The target is a polymerase beta nucleotidyltransferase domain-containing protein from Chloroflexota, possibly just one domain of it.

Target sequence: MSHHISPEQLARYRETHRKRREARARALAARREQAWAEARKAARLLKEEFGAQRVVLFGSLVREGGRFFDERSDIDLAVWGMGWRDLLRAWSRLNASPFTFAFDVMLIEDARPSLRERIEHEGVNL

Starting antibody Fv, with heavy (HC) and light (LC) chains each numbered sequentially: VH: QVQLVQSGGGVVQPGRSLKLSCLASGYTLTNSWMNWVKQRPGRGLEWIGRIHFSSGSLHYNQDFKDRFTISRDKSKNTLYLQMNSLRPEDTAVYYCARDGGYGLGDWGQGTLVTVSS VL: DIQMTQSPSTLSASVGDRVTITCKASENYLAGKSWYQQKPGKAPKLLIYGADILQTGVPSRFSGSGSGTDFTLTISSLQPDDFATYYCGQLFRKSLTFGQGTKVEVK

Computed backbone of the complex, before any changes:
């Protein structure tokens, strides 16, 4: 790179970069909204058809307003009142239309006490 | 029925790169987890990682994360494995496999990669 | 991560024998337990998922069982087509681990 970039060239570079960052932020915000919608549908399905007593959304979608939720992120759910066989039966439904996100469903029995406490403190009941 | 057809293997020198392909036919992979599995000659199966085809969510075996990248092209119904900085121990058959539940139910035919000087 | 210990490494058997292969995981996990069959030059084939559910098209002489860290594959009456290498698998917390394999060969 030249050490003598003109003020006009620098301004154009900064404007292009700013526009790209804003477009990405809008795309991620829309993705978070869609992920919340799918999380609520999944929670309804798990409770109404597969015996879940409680479903809690946690992880990157919830933490700090979803700041860390990106294109590679799963939707993390913790469930109470389901066994592992119930989860197997539900999996085919969660892996089909209308769902488009990857779900990581944790039975609360599989969470160590420290993770369980974080889910209770930071998670959102669905 | 899903058919997974693999391509892109061959003989390469150490330090080089190679990109493997896995084409699904007769089925759209939209909500599938697609996996890569390595098998060295005369050895067992070793999981590399997987990608959720519609969302792009990625999970890696930590042993491979630094040199191997999993990707996909939804419009071509194709899974990829990019292998960089190849070593002789990367000599193996590489399988793609579709997770239809809590197991790998559909497998490609395998692609041989040979890394030798 | 999860380590899988599969035993035995090699098993000599005759047609008609009852064959049992065992896997022990390093951690107790509730789901994701599976069994695969592989013949030379061929891709693996899923036999059992969810610890005890037969994949479509798998003969009923194959069965799975177990809970916690231990799970088994049983072939109730070995057939000529069953001489192969078998692998257990465990999917948990976004990771899949295979056992080292059991070769079932002609006695």
């Amino acid at each position: 790179m030249s050490h003598h970039i003109s003020p006009e060239q620098l301004a154009r570079y900064r404007e292009t970069h700013r526009k790209r960052r804003e477009a990405r932020a809008r795309a991620l915000a829309a993705r978070r909204e869609q992920a919340w919608a799918e999380a609520r549908k999944a929670a309804r399905l798990l409770k109404e058809e597969f015996g879940a007593q409680r479903v809690v959304l946690f992880g990157s979608l919830v933490r700090e307003g979803g700041r860390f939720f990106d294109e590679r992120s799963d939707i993390d759910l913790a469930v109470w009142g389901m066994g592992w066989r119930d989860l197997l039966r539900a999996w085919s439904r969660l892996n089909a239309s209308p769902f488009t996100f990857a779900f990581d469903v944790m039975l609360i029995e599989d969470a160590r006490p420290s993770l369980r406490e974080r889910i209770e403190h930071e998670g959102v009941n669905l | 029925q899903v058919q997974l057809v693999q391509s892109g293997g061959g003989v390469v020198q150490p330090g080089r790169s190679l990109k493997l392909s896995c084409l699904a036919s007769g089925y759209t992979l939209t909500n599938s987890w697609m996996n890569w599995v390595k098998q060295r000659p005369g050895r067992g199966l070793e999981w590399i990682g997987r990608i959720h085809f519609s969302s792009g969510s990625l999970h890696y075996n930590q042993d491979f994360k630094d040199r191997f990248t999993i990707s996909r092209d939804k419009s071509k119904n194709t899974l990829y494995l990019q292998m960089n900085s190849l070593r002789p121990e990367d000599t193996a058959v590489y399988y793609c496999a579709r997770d239809g539940g809590y197991g790998l139910g559909d497998w490609g035919q395998g692609t041989l990669v040979t890394v030798s000087s | 991560d999860i380590q899988m210990t599969q035993s035995p490494s090699t098993l000599s058997a005759s047609v008609g024998d009852r064959v049992t292969i065992t896997c022990k995981a390093s951690e107790n996990y509730l789901a994701g337990k599976s069994w695969y069959q592989q013949k030379p030059g061929k891709a693996p084939k899923l036999l059992i998922y969810g610890a005890d559910i037969l994949q479509t098209g798998v003969p009923s002489r194959f069965s799975g069982s177990g809970s916690g860290t231990d799970f088994t594959l049983t072939i109730s009456s070995l057939q000529p087509d069953d001489f192969a290498t078998y692998y257990c698998g465990q999917l948990f917390r976004k990771s899949l681990t295979f056992g080292q394999g059991t070769k079932v060969e002609v006695k």

The structures and binding changes described here are a computational model's predictions, not experimental observations.

How would you rate HC W33F, G100D and G101P as a change to binding?

Result: Beneficial, by prediction. In CDR-H3, HC P101 rests against the target's helical W91, which the glycine only grazed, and HC D100 begins to brush it. HC F33 keeps the tryptophan's CDR-H1 contact with target A102. Proline may add nonpolar surface and stiffen the loop, though its share of the gain is unknown. This mutant becomes the working design.

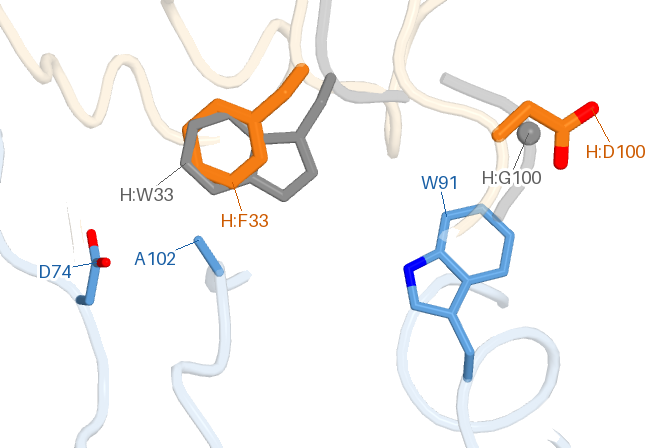
HC W33F and G100D near target D74, W91 and A102, with old side chains gray, new ones orange and target residues blue. Here and below, any dashes link polar atoms that lie close in one sampled model; the text goes by what most predictions agree on, which may be fewer bonds.

What impact do HC S57R, HC P101Y and LC Y29N have?

Result: Negative, the model predicts. HC R57 in CDR-H2 forms a salt bridge with target D74, but HC H59 loses its hydrogen bond there. HC Y101 trades target W91 for S92. In CDR-L1, LC N29 gives up the tyrosine's packing on target L87 and barely reaches D110. The lost hydrophobic contacts may outweigh the new charge pair.

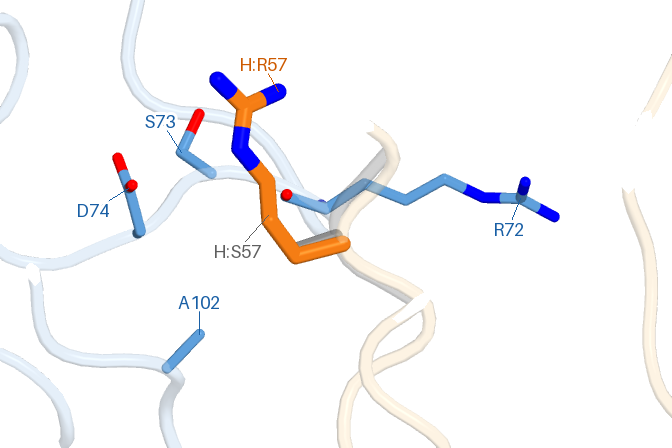
HC S57R with target R72, S73, D74 and A102.

Do LC Y29N, G50P and K94S leave binding better or worse than in the working design?

Result: Worse, as modelled. LC N29 again loses target L87, strengthening the suspicion that the aromatic ring matters. LC P50 in CDR-L2 settles against target W84. LC S94 in CDR-L3 hydrogen-bonds to target D74, but removes a positive charge from beside the acidic cluster of D74, D76 and D104.

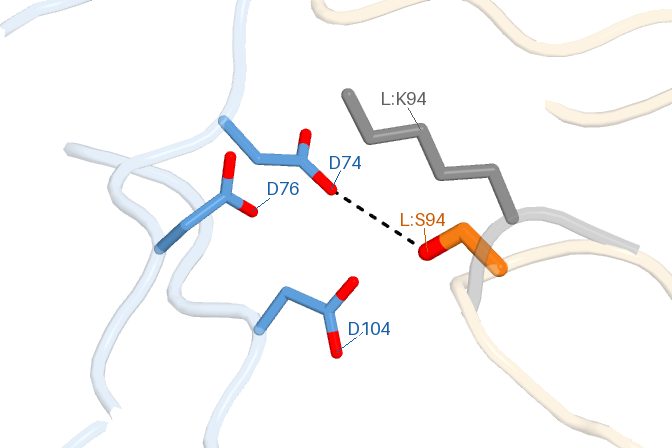
LC K94S with target D74, D76 and D104.

How do you rate HC S55K, HC Y102V and LC L30F?

Result: Very harmful, by prediction. HC K55 in CDR-H2 replaces a backbone hydrogen bond to target R31 with bonds to the backbone of target L94, F99 and F101. Its neighbors suffer: HC H52 loses target A102, and HC S54 its bond to T100. HC V102 keeps target L88 but loses W91, while LC F30 lies on W84 as leucine did. Crowding in CDR-H2 and the missing tyrosine ring are both plausible causes.

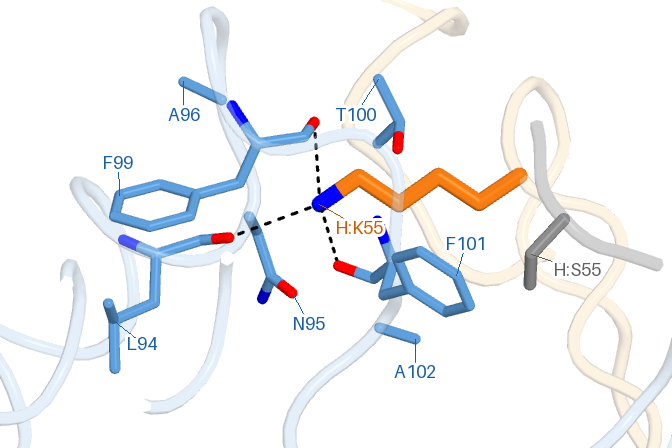
HC S55K beside target L94 to A96 and F99 to A102.

How would you describe the impact of HC S54T, LC Y49M and LC G50K?

Result: Negative, in the prediction. LC M49, a framework residue, and LC K50 both reach target W84, and the lysine pairs with D110. But the pose shifts, LC D52 loses its salt bridge to target R85, and LC F92 and R93 leave M106. HC T54 also drops serine's bond to target T100. The new contacts seem not to repay the displacement.

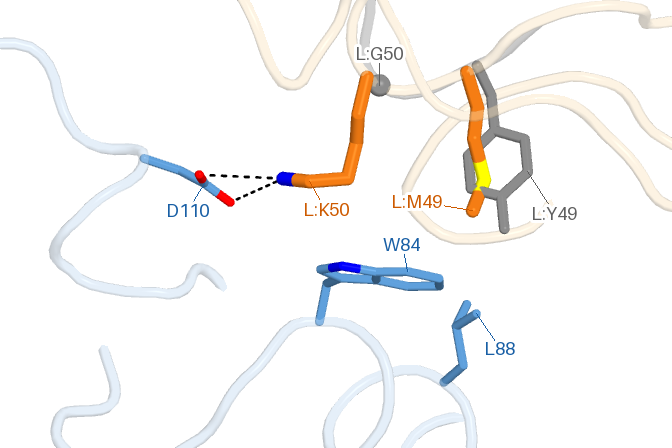
LC G50K and Y49M near target W84, L88 and D110, with the old binder laid onto the new pose.

Is binding better or worse with HC H52I, G56R and Y102E?

Result: Far worse, as predicted, and with no reliable placement there are no new contacts to read. HC H52 lay against target F101 and A102, HC G56 grazed R72, and HC Y102 covered L88 and W91. Arginine near arginine, or glutamate on a hydrophobic patch, could be costly.

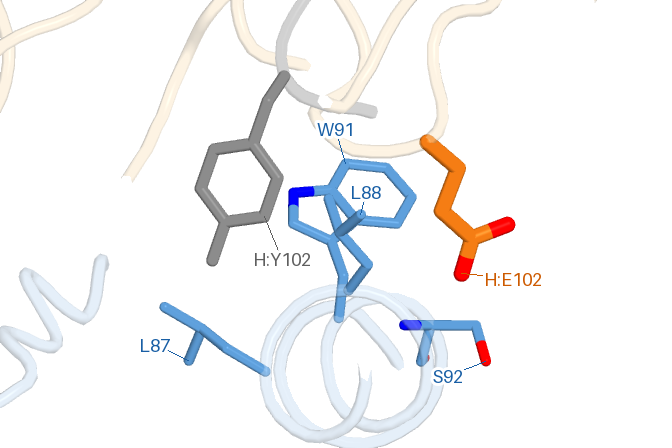
HC Y102E near target L87, L88, W91 and S92, with the mutant laid onto the earlier design's pose.

What rating would you give HC S54T, HC D99L and LC L30N?

Result: Beneficial, the model predicts. HC L99 nestles against target W91, which aspartate hardly touched, and HC F33 joins it. HC T54 swaps a hydrogen bond to target T100 for packing, and LC N30 stays on W84. Elsewhere, HC L58 gains a backbone bond with target R72, and LC K94 a salt bridge with D76. Since HC S54T also appeared in a losing mutant, better cover for target W91 is the more tempting explanation. All three substitutions enter the working design.

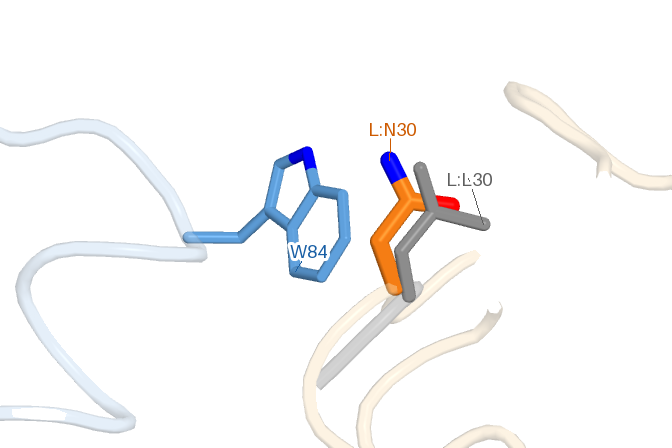
LC L30N beside target W84.

What effect do HC F33L, HC L58V and LC D52E have?

Result: Negligible, as modelled. HC L33 holds target W91 but loses A102. HC V58 preserves the backbone bond with target R72, and LC E52 keeps the R85 salt bridge while reaching W84. These conservative changes largely preserve the chemistry, and none is carried forward.

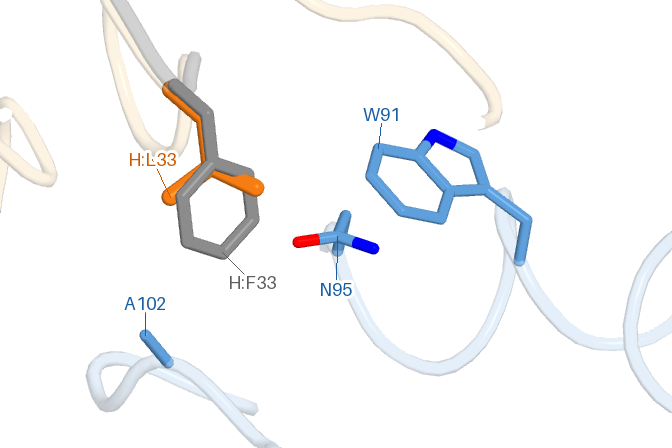
HC F33L with target W91, N95 and A102.

Do HC T54S, HC S55Y and LC N28Y bind better or worse than the working design?

Result: Much worse, by prediction. HC S54 lets go of target T100. HC Y55 lies along target T100 to A102 and bonds to the F99 backbone, but HC N31 loses its own bond there, HC H52 loses F101, and HC S57 its bond to R72. LC Y28, like the asparagine, only skims target D110. Again, a large residue at HC 55 appears to displace its neighbors.

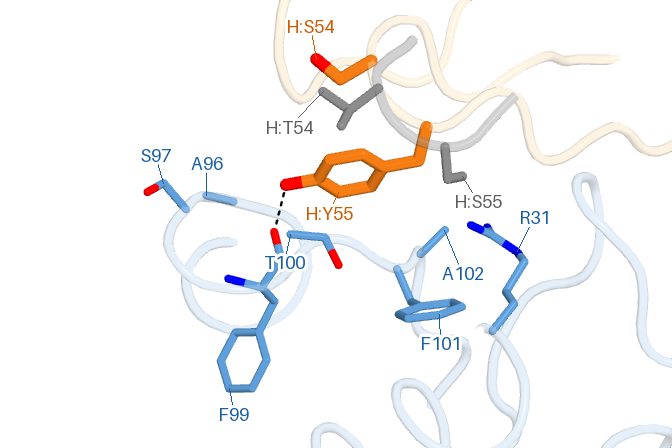
HC S55Y and T54S near target R31, A96, S97 and F99 to A102.

How would you rate HC H52F, HC S57Q and LC K94R?

Result: Neutral, in the prediction. HC F52 keeps target F101 and A102 and adds N95. HC Q57 retains the hydrogen bond to target D74, and LC R94 extends its salt bridging from D76 to D74 and D104. However, HC N31, S55 and L58 lose hydrogen bonds, perhaps cancelling the gains. The working design stays.

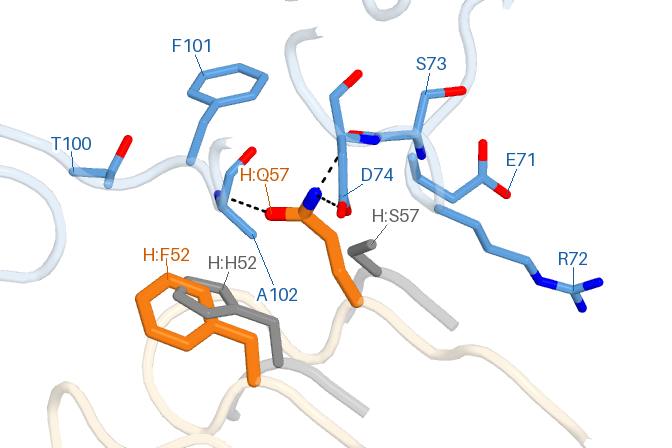
HC S57Q and H52F with target E71 to D74 and T100 to A102.

What is the impact of HC H52Y, F53V and G103S?

Result: Positive, the model predicts. HC Y52 sits on target F101 and A102 as histidine did, while HC 53 and 103 make no lasting contact before or after. HC P101 gains target L88, LC A31 gains L87, and LC N28 bonds to D110, although HC N31, S55 and L58 lose hydrogen bonds. The substituted residues' own contacts do not explain the gain, which may reflect loop shape. This becomes the working design.

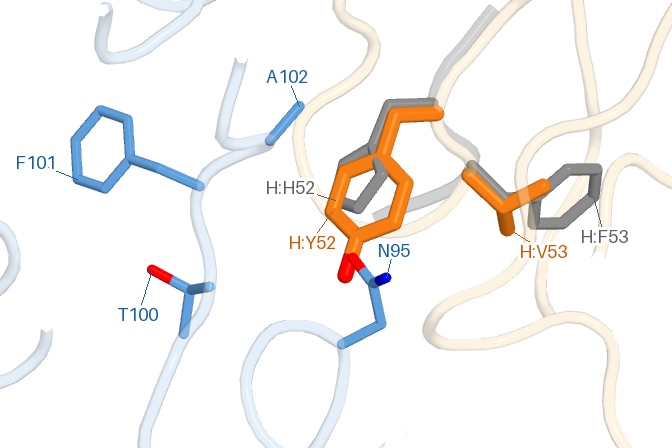
HC H52Y and F53V with target N95 and T100 to A102.

Is binding better or worse after HC Y52F, HC S55D and LC I53K?

Result: Far worse, as modelled, with no dependable pose. HC S55 lightly touched several target residues, including E71, which might repel an aspartate. LC K53 puts a charge where isoleucine grazed target L88. Phenylalanine at HC 52 was tolerated in an earlier mutant, so the two new charges are likelier suspects.

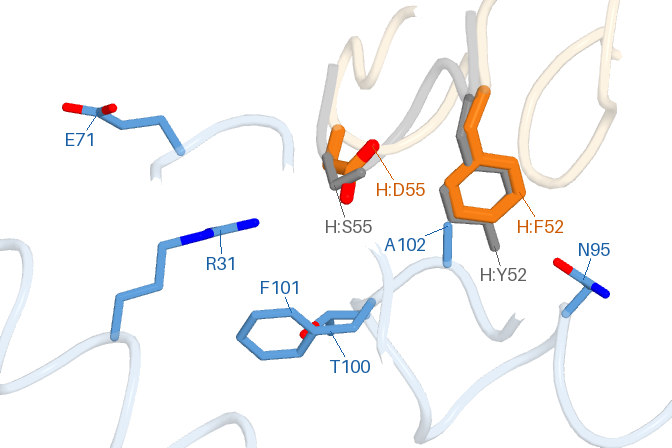
HC Y52F and S55D near target R31, E71, N95 and T100 to A102.

How do you rate HC S55R, LC G50N and LC K94Q?

Result: Very harmful, by prediction. HC R55 hydrogen-bonds to target Q34 and T100 but brings its positive charge close to R31. LC N50 presses on target L88, and LC Q94 exchanges the D76 salt bridge for hydrogen bonds to D74 and the F103 backbone. HC D100 also loses target W91. Both charge changes look unfavorable here.

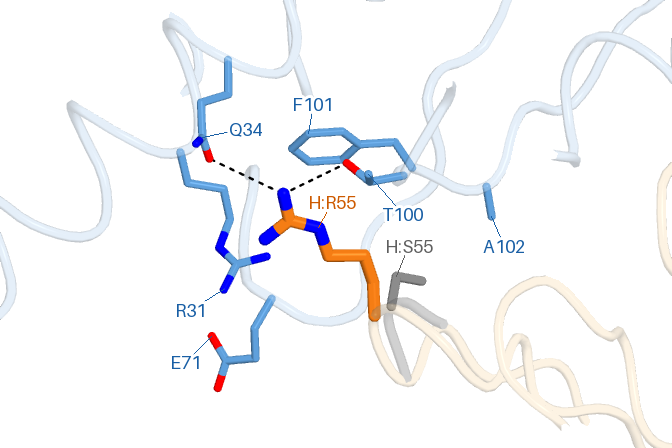
HC S55R with target R31, Q34, E71 and T100 to A102.

How would you describe the effect of HC N31A, S55T and S57P?

Result: Negative, the model predicts. HC A31 in CDR-H1 retains little of asparagine's contact with target N95. HC T55 gains a bond to the target T100 backbone, but HC P57, with neither hydroxyl nor backbone NH, forfeits serine's bonds to R72 and D74, a plausible cost.

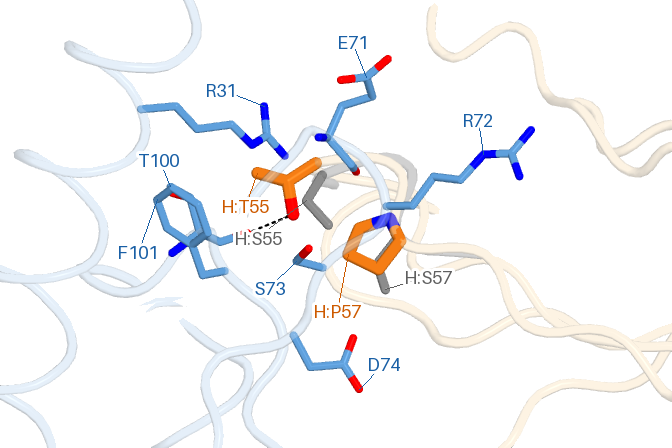
HC S55T and S57P with target R31, E71 to D74, T100 and F101.

The best design overall carries HC W33F, H52Y, F53V, S54T, D99L, G100D, G101P and G103S, plus LC L30N. It is predicted to bind far better than the start, with a confidently modelled interface.

Final sequence: VH: QVQLVQSGGGVVQPGRSLKLSCLASGYTLTNSFMNWVKQRPGRGLEWIGRIYVTSGSLHYNQDFKDRFTISRDKSKNTLYLQMNSLRPEDTAVYYCARLDPYSLGDWGQGTLVTVSS VL: DIQMTQSPSTLSASVGDRVTITCKASENYNAGKSWYQQKPGKAPKLLIYGADILQTGVPSRFSGSGSGTDFTLTISSLQPDDFATYYCGQLFRKSLTFGQGTKVEVK

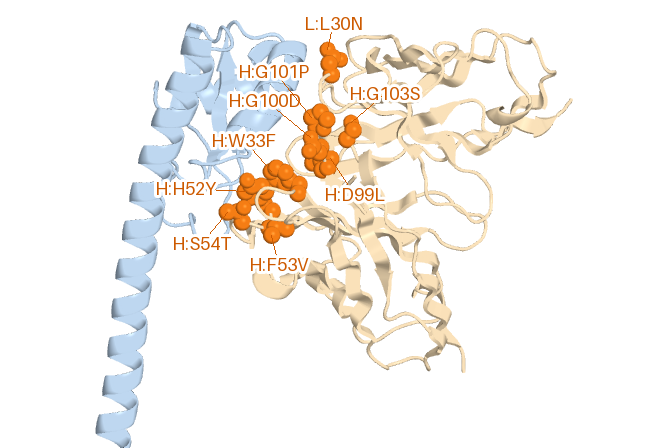
The final complex, with the target pale blue, the binder pale orange and side chains that differ from the start as orange spheres.

What does this target want from a binder? Because substitutions came in groups, individual preferences remain inferences. The predictions favor nonpolar and aromatic cover for target L87, L88 and W91, supplied by HC F33, L99, P101 and Y102 and LC Y29, with HC D100 hydrogen-bonding to W91. They favor an aromatic ring at HC 52 against target F101 and A102, and hydrogen-bonding side chains at HC 57 and 59 for target D74. The best design also pairs a positive LC 94 with target D76, and acidic LC D52 and E27 with target R85 and R112.

The predictions argue for keeping serine at HC 55 and glycine at LC 50, and especially against bulk or charge at HC 55. They also discourage removing the rings at HC 102 and LC 29 or the charge at LC 94, and adding contacts at the expense of those the neighbors already make.